# Shaping a minibinder against a copper monooxygenase domain protein

The target is a copper type II ascorbate-dependent monooxygenase C-terminal domain-containing protein from the PVC group.

Target sequence: MGLVFAKDKPQYEVRTVGVAHMGISIPPHTAAHVETKTQRVPFDIPIMGFMPHMHIRGAAFKYEAIDESGKSEILLDIPRYDFNWQLNYSYKTPKLVPRGSTIKVTAVYNNSEGNAANPDPGKRVKWGPQTIDEMMIGYVEYFVPLTEPKVEAK

Starting minibinder: RLREVVVRVRMESGSVHDRRLLVPDEDDEEFFFRERVRYRDRRGRERLADLLIRVRRVNGRLVVDVFQLN

Predicted starting complex, target first:
């Protein structure tokens, strides 16, 4: 049915969800510590963009979609993450990741003397709210159809 | 399938804010949501809280944890 009942286009809202790893533990004196986290995709998700989040030791971040056959596709690869220059990464056309896929995020941390921003390379670092702690959050923006027209807003 | 869940967040100031989350209807899963809340702190200054909200099921019940990132 091509025509559509399109009475209220567009009828979508943007939401932000995350793939977060609160159990990270970054050893001292380690230049390239890797952490990974997966999240099963419970519904077809039309991804608008990404916002990776780490703190001052964050060196790299990657998102992958793994389909049910195990085939992997890189959705976003940031080989040089900079905490002071955090960016939103958006698609021009939404990327559909189907239900049953797995989103995998990979973070690399530099907790070594070679990281000029590192206040204490001799300390094991875990999840925490301070910039001297760390985080691992792969935020994903996507859109869903609205179920409530009107009030738009404000 | 998505289920609407209203999460009530109490800020340090005592102010209360509701957020509507679209939570997948999946057992034994956890899901993370990003929400922002404008509030006045105890000194009357305007703040923007960046919240990570974790929704998970524990023994068949939804458990909601709210973490302020800033």
């Amino acid at each position: 049915m091509g025509l559509v009942f399109a009475k209220d286009k567009p009828q979508y809202e943007v939401r932000t969800v995350g793939v977060a790893h609160m159990g990270i533990s970054i050893p001292p004196h380690t230049a390239a510590h890797v952490e990974t986290k997966t999240q099963r995709v419970p519904f077809d998700i039309p991804i608008m963009g990404f916002m990776p989040h780490m703190h001052i030791r964050g060196a790299a971040f990657k998102y992958e979609a793994i389909d049910e056959s195990g085939k992997s596709e890189i959705l976003l690869d940031i080989p040089r993450y900079d905490f002071n220059w955090q960016l939103n990464y958006s698609y021009k056309t939404p990327k559909l990741v189907p239900r049953g896929s797995t989103i995998k995020v990979t973070a690399v941390y530099n907790n070594s003397e070679g990281n000029a921003a590192n206040p204490d390379p001799g300390k094991r670092v875990k999840w925490g709210p301070q910039t001297i702690d760390e985080m691992m959050i792969g935020y994903v923006e996507y859109f869903v159809p609205l179920t409530e027209p009107k009030v738009e807003a404000k | 399938r998505l289920r609407e869940v209203v999460v009530r967040v109490r800020m340090e100031s005592g102010s209360v804010h509701d957020r509507r989350l679209l939570v997948p209807d999946e057992d034994d899963e956890e899901f993370f949501f990003r929400e922002r809340v404008r509030y006045r702190d105890r000194r009357g200054r305007e703040r923007l809280a960046d919240l990570l909200i974790r929704v998970r099921r524990v023994n068949g019940r939804l458990v909601v944890d709210v973490f302020q990132l800033n």

All structures and binding effects described here come from computation rather than measurement.

## The binder's acidic loop and neighboring strands

The first variant combines binder substitutions E26D, E29D and D65E. E26 rests against target P42, E29 grazes target Q39, and D65 has no regular partner. Modeling suggests that the binder loses affinity, so the start remains the running best. D26 trades the P42 contact for a salt bridge with target R40, a reminder that a new charge pair need not bring a net gain.

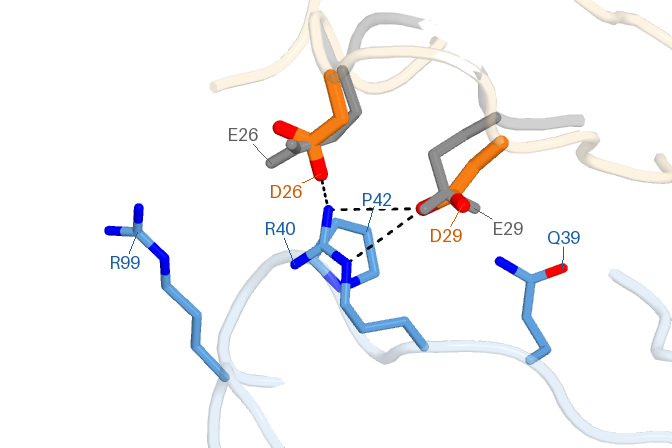
E26D and E29D near target Q39, R40 and P42, with old side chains gray, new ones orange and target residues blue. Each close-up shows one of several predicted models, with close polar atoms joined by dashes; the text counts only contacts that most of the models share.

Next come L21N, R34H and L52Q. L21 brushes target R15, and L52 meets target W127 and Y139. R34 pairs backbones with target T16 and touches target M51 and Y139. Adding these should make predicted binding much weaker. No reliable binding geometry emerges, perhaps because both side chains covering Y139 lose aliphatic surface.

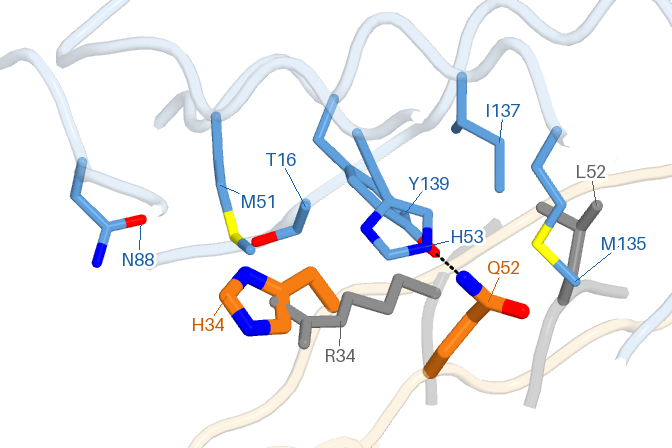
R34H and L52Q near target T16, M51 and Y139.

P24K, F67Y and Q68V replace a proline against target P42, a phenylalanine against target M22 and a glutamine without lasting contacts. The way I see it, this is a large predicted loss. The binder's placement becomes uncertain; added charge and a hydroxyl may suit these nonpolar contacts poorly.

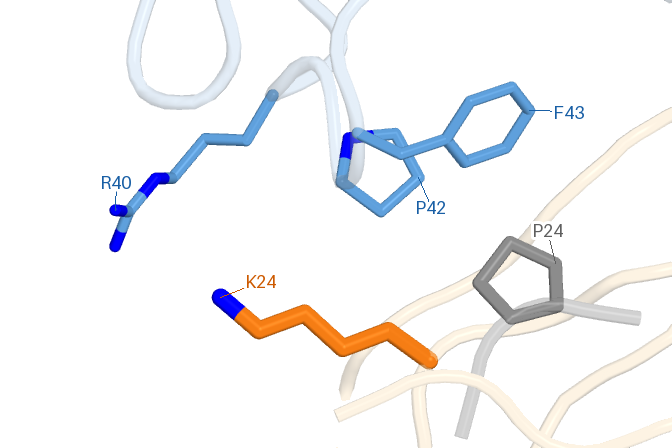
P24K near target R40, P42 and F43.

Another variant carries L22F, E29Q and F32I. L22 contacts target R15 and V144, while E29 skims target Q39. F32 pairs backbones with target G18 and covers target G18, A20 and M22. Modeling suggests a steep drop in affinity, with no dependable complex. Small glycine and alanine residues leave room for a ring, which isoleucine may fail to fill.

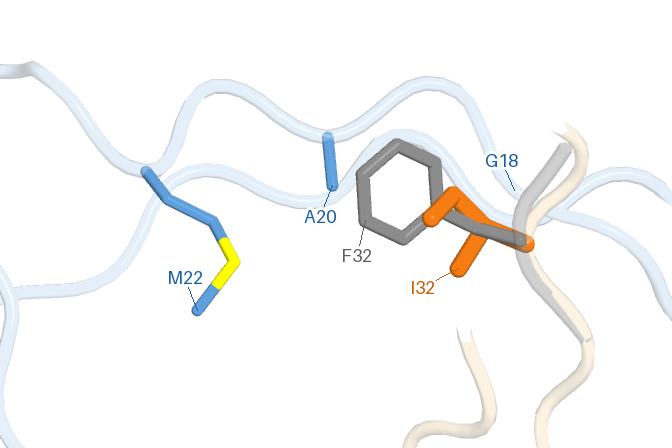
F32I, overlaid on the earlier design's pose, near target G18, A20 and M22.

## The binder's tail and the target's sheet

R36F, V63E and L69I alter two positions without steady contacts and a leucine touching target M135. Adding them should tighten binding, according to the prediction, and all three enter the running best. I69 reaches target H53 and I137 as well as M135, while F36 and E63 remain unengaged. A better hydrophobic fit is plausible, though L69I is not tested alone.

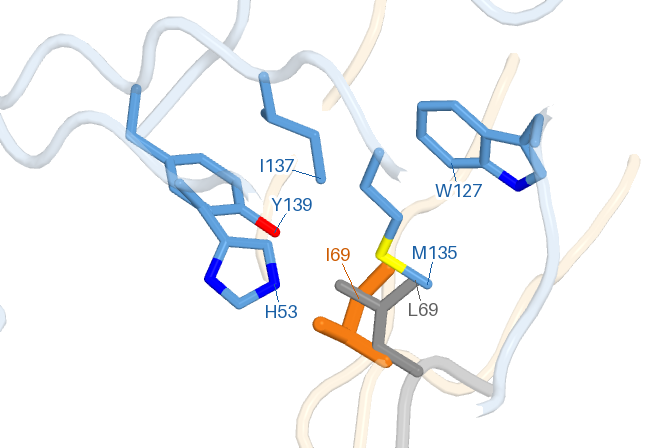
L69I near target H53, M135 and I137.

In R1Y, L22F and E26D, the original R1 and E26 only graze target P42, while L22 lies against target R15 and V144. I read this as a predicted loss for binding. F22 adds target E13, D26 bridges to target R40, and Y1 finds no partner. These contacts do not explain the decline.

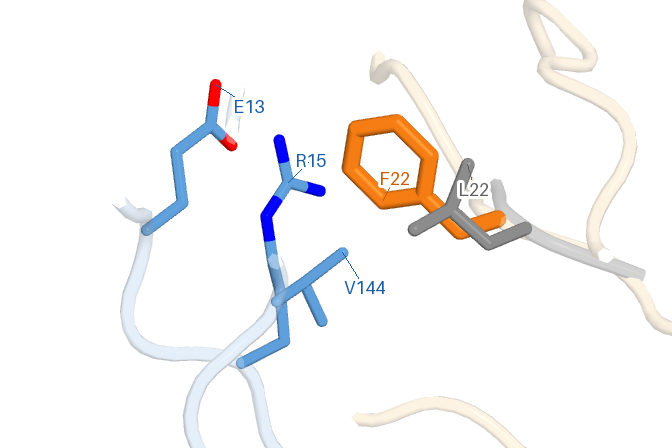
L22F near target E13, R15 and V144.

E26P, R34I and I69N change the light contact with target P42, the arginine on target T16 and Y139, and the isoleucine on target H53, M135 and I137. Modeling suggests lower affinity than the running best. I34 preserves the backbone bond. N69 hydrogen-bonds to Y139 but leaves H53 and M135, so polar bonding may not repay the lost packing.

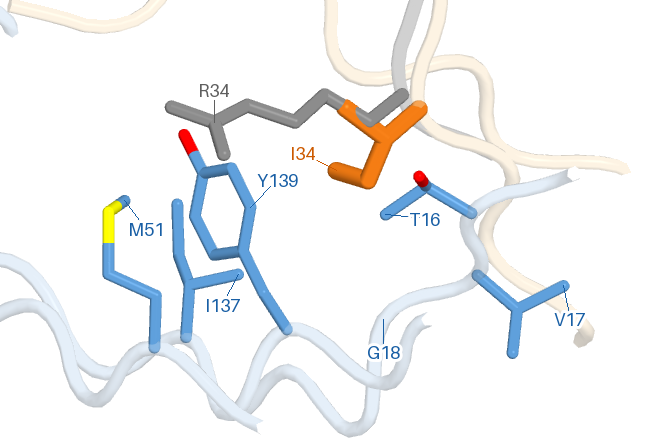
R34I near target T16, V17 and Y139.

R54Y, F67L and Q68L come together. F67 rests on target M22, which R54 brushes, and Q68 skims target P129. Adding them is expected to weaken binding greatly. L67 still meets M22, Y54 has no stable contact, and binder N70 gains hydrogen bonds to target H53, H55 and P129. Losing the ring at 67 might matter, but the contacts offer no clear explanation.

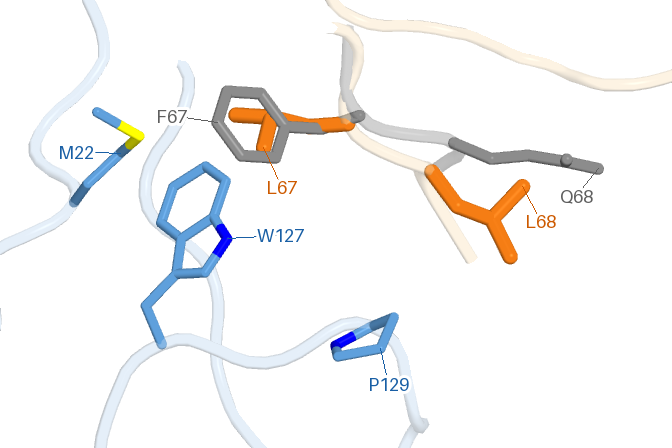
F67L and Q68L near target M22, W127 and P129.

## The binder's pairing strand

L21V, P24Q and R34Y replace residues that respectively graze target R15, touch target P42, and lie along target T16 and Y139. To me, this is a major predicted loss. The model cannot place the binder reliably, possibly because glutamine lacks proline's rigidity or tyrosine crowds the paired strands.

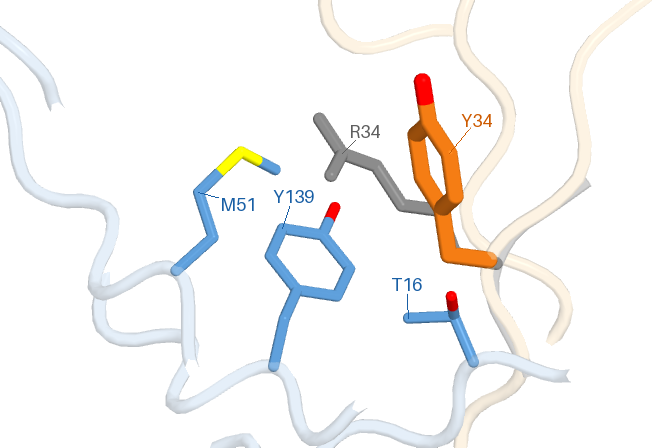
R34Y near target T16, M51 and Y139.

E26G, F31Q and F32Q remove a glutamate near target P42, a ring on target Q39 and the ring over target G18, A20 and M22. Modeling suggests that affinity falls sharply. No convincing arrangement remains. Glutamine can still make backbone bonds, so the likelier cost is lost aromatic packing, perhaps compounded by a looser loop.

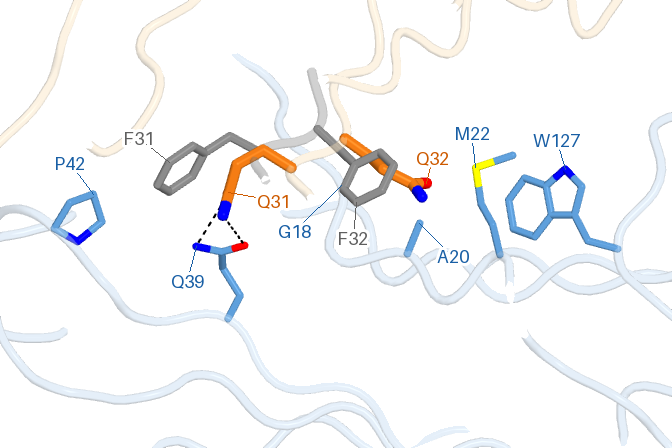
F31Q and F32Q near target G18, A20, M22 and Q39.

E26P, F31M and R34M revisit the residues by target P42, on target Q39, and along target T16 and Y139. Adding them should make modeled binding far weaker. The docking is unresolved. Flexible methionines may replace neither a flat ring nor a charged arginine, and proline could also strain the loop.

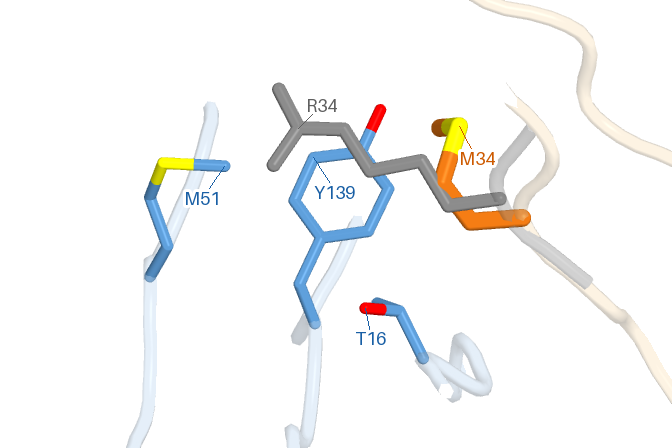
R34M near target T16, M51 and Y139.

## The periphery and center of the interface

V16E, D27E and V64T all affect residues with no sustained target contact. As I see it, the prediction is a gain for binding, and all three join the running best. The new residues make no steady contacts either, leaving the gain unexplained. An indirect effect on the binder's fold or charge is possible.

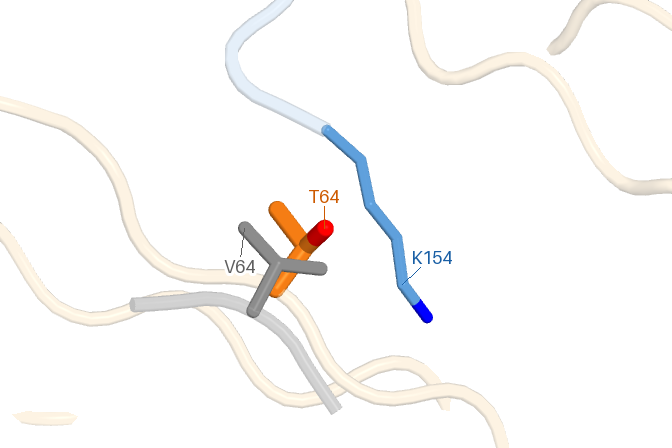
V64T with target K154.

F32N, R54F and T64E change the ring over target G18, A20 and M22, an arginine brushing M22, and an unengaged threonine. Modeling suggests a large loss of affinity, and the bound orientation is uncertain. As with isoleucine and glutamine at 32, the missing ring is a likely cause.

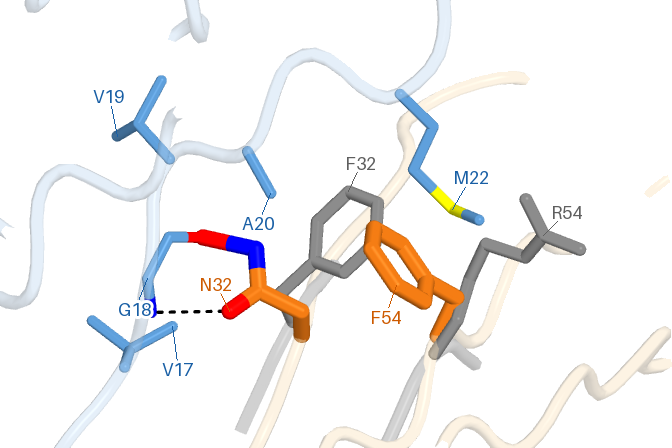
F32N and R54F near target G18, A20 and M22.

Now consider R8I, L22N and R34V. R8 has no regular partner, L22 at this point contacts target E13, R15 and V144, and R34 lies on target T16 and Y139. Adding these should weaken predicted binding. V34 keeps the backbone bond, but N22 only skims R15 and V144. The binder shifts, gaining contacts with target R40 and Y139 while its E30 loses target K37 and its I69 loses target M135. Leucine at 22 may help hold the alignment.

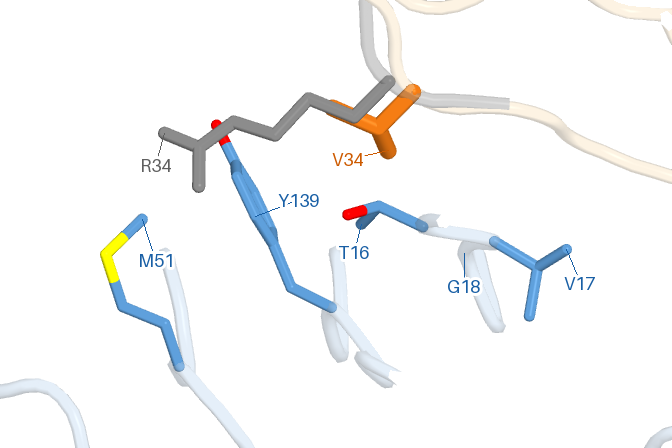
R34V near target T16, V17 and Y139.

L22H, E30L and E35W replace that same leucine and two glutamates, E30 salt-bridged to target K37 and E35 to target R15. My reading is a severe predicted loss. No trustworthy complex forms in the model, plausibly because two basic target residues lose their acidic partners as position 22 turns more polar.

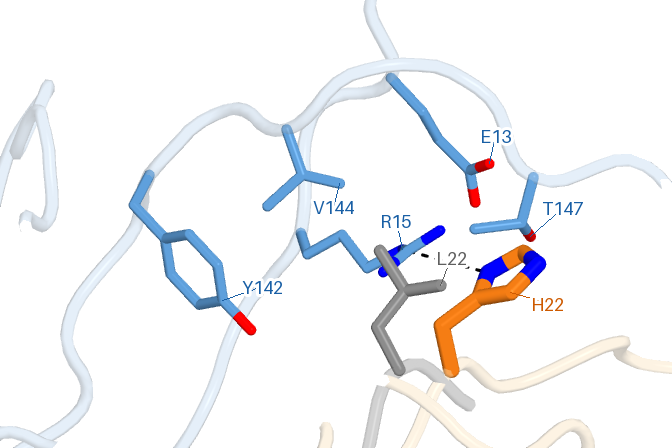
L22H near target E13, R15 and V144.

V6A, D25P and L62F involve residues that make no consistent contact with the target. Modeling suggests reduced affinity, so the running best stands. The replacements also lack contacts, so the interface offers no explanation; altered packing or loop shape within the binder might be responsible.

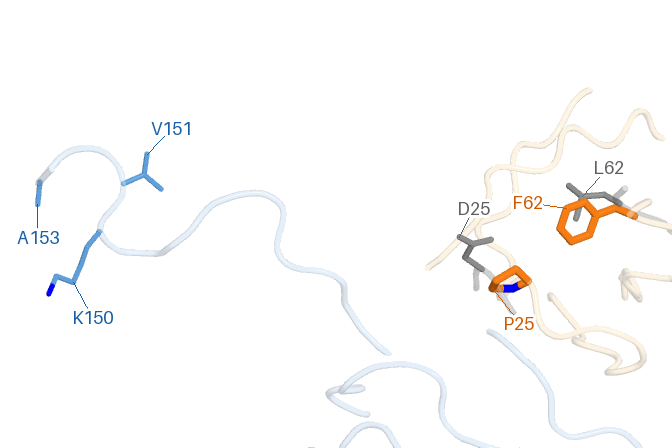
L62F and D25P with target K150, V151 and A153.

## The whole interface

The best design overall carries V16E, D27E, R36F, V63E, V64T and L69I. It is predicted to bind far better than the start, with a confidently modeled interface.

Final sequence: RLREVVVRVRMESGSEHDRRLLVPDEEDEEFFFREFVRYRDRRGRERLADLLIRVRRVNGRLETDVFQIN

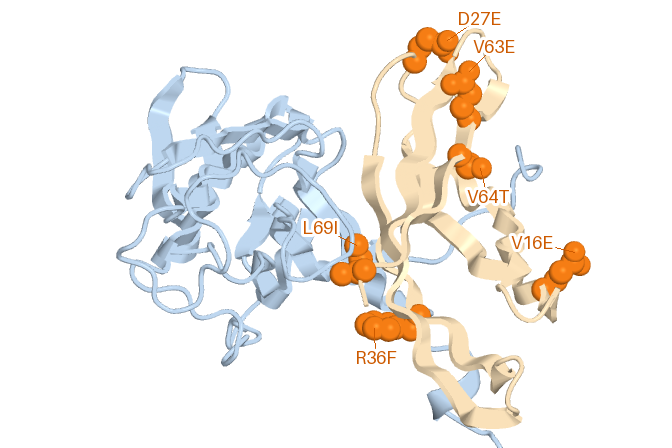
The final complex, with the target pale blue, the binder pale orange and side chains that differ from the start as orange spheres.

The predictions favor a binder strand whose backbone pairs with target T16 and G18 through positions 34 and 32. They favor phenylalanine at 32, over target G18, A20 and M22, flanked by binder F31 and F33. At 34, arginine is retained; variants with β-branched isoleucine or valine keep the pairing but fare worse, and those with histidine, tyrosine or methionine fare far worse.

Around that strand, the favored design uses nonpolar side chains: L2 on target F43, L22 on target R15 and V144, P24 on target P42, L52 on target W127 and I137, F67 on target M22, and I69 on target H53, M135 and I137. Binder R20, E30 and E35 supply opposite charges for target E13, K37 and R15, respectively.

The predictions discourage making those packing positions polar, removing the interface rings or salt bridges, and assuming that extra contacts mean tighter binding. Because every variant combines substitutions, each single-position preference remains an inference.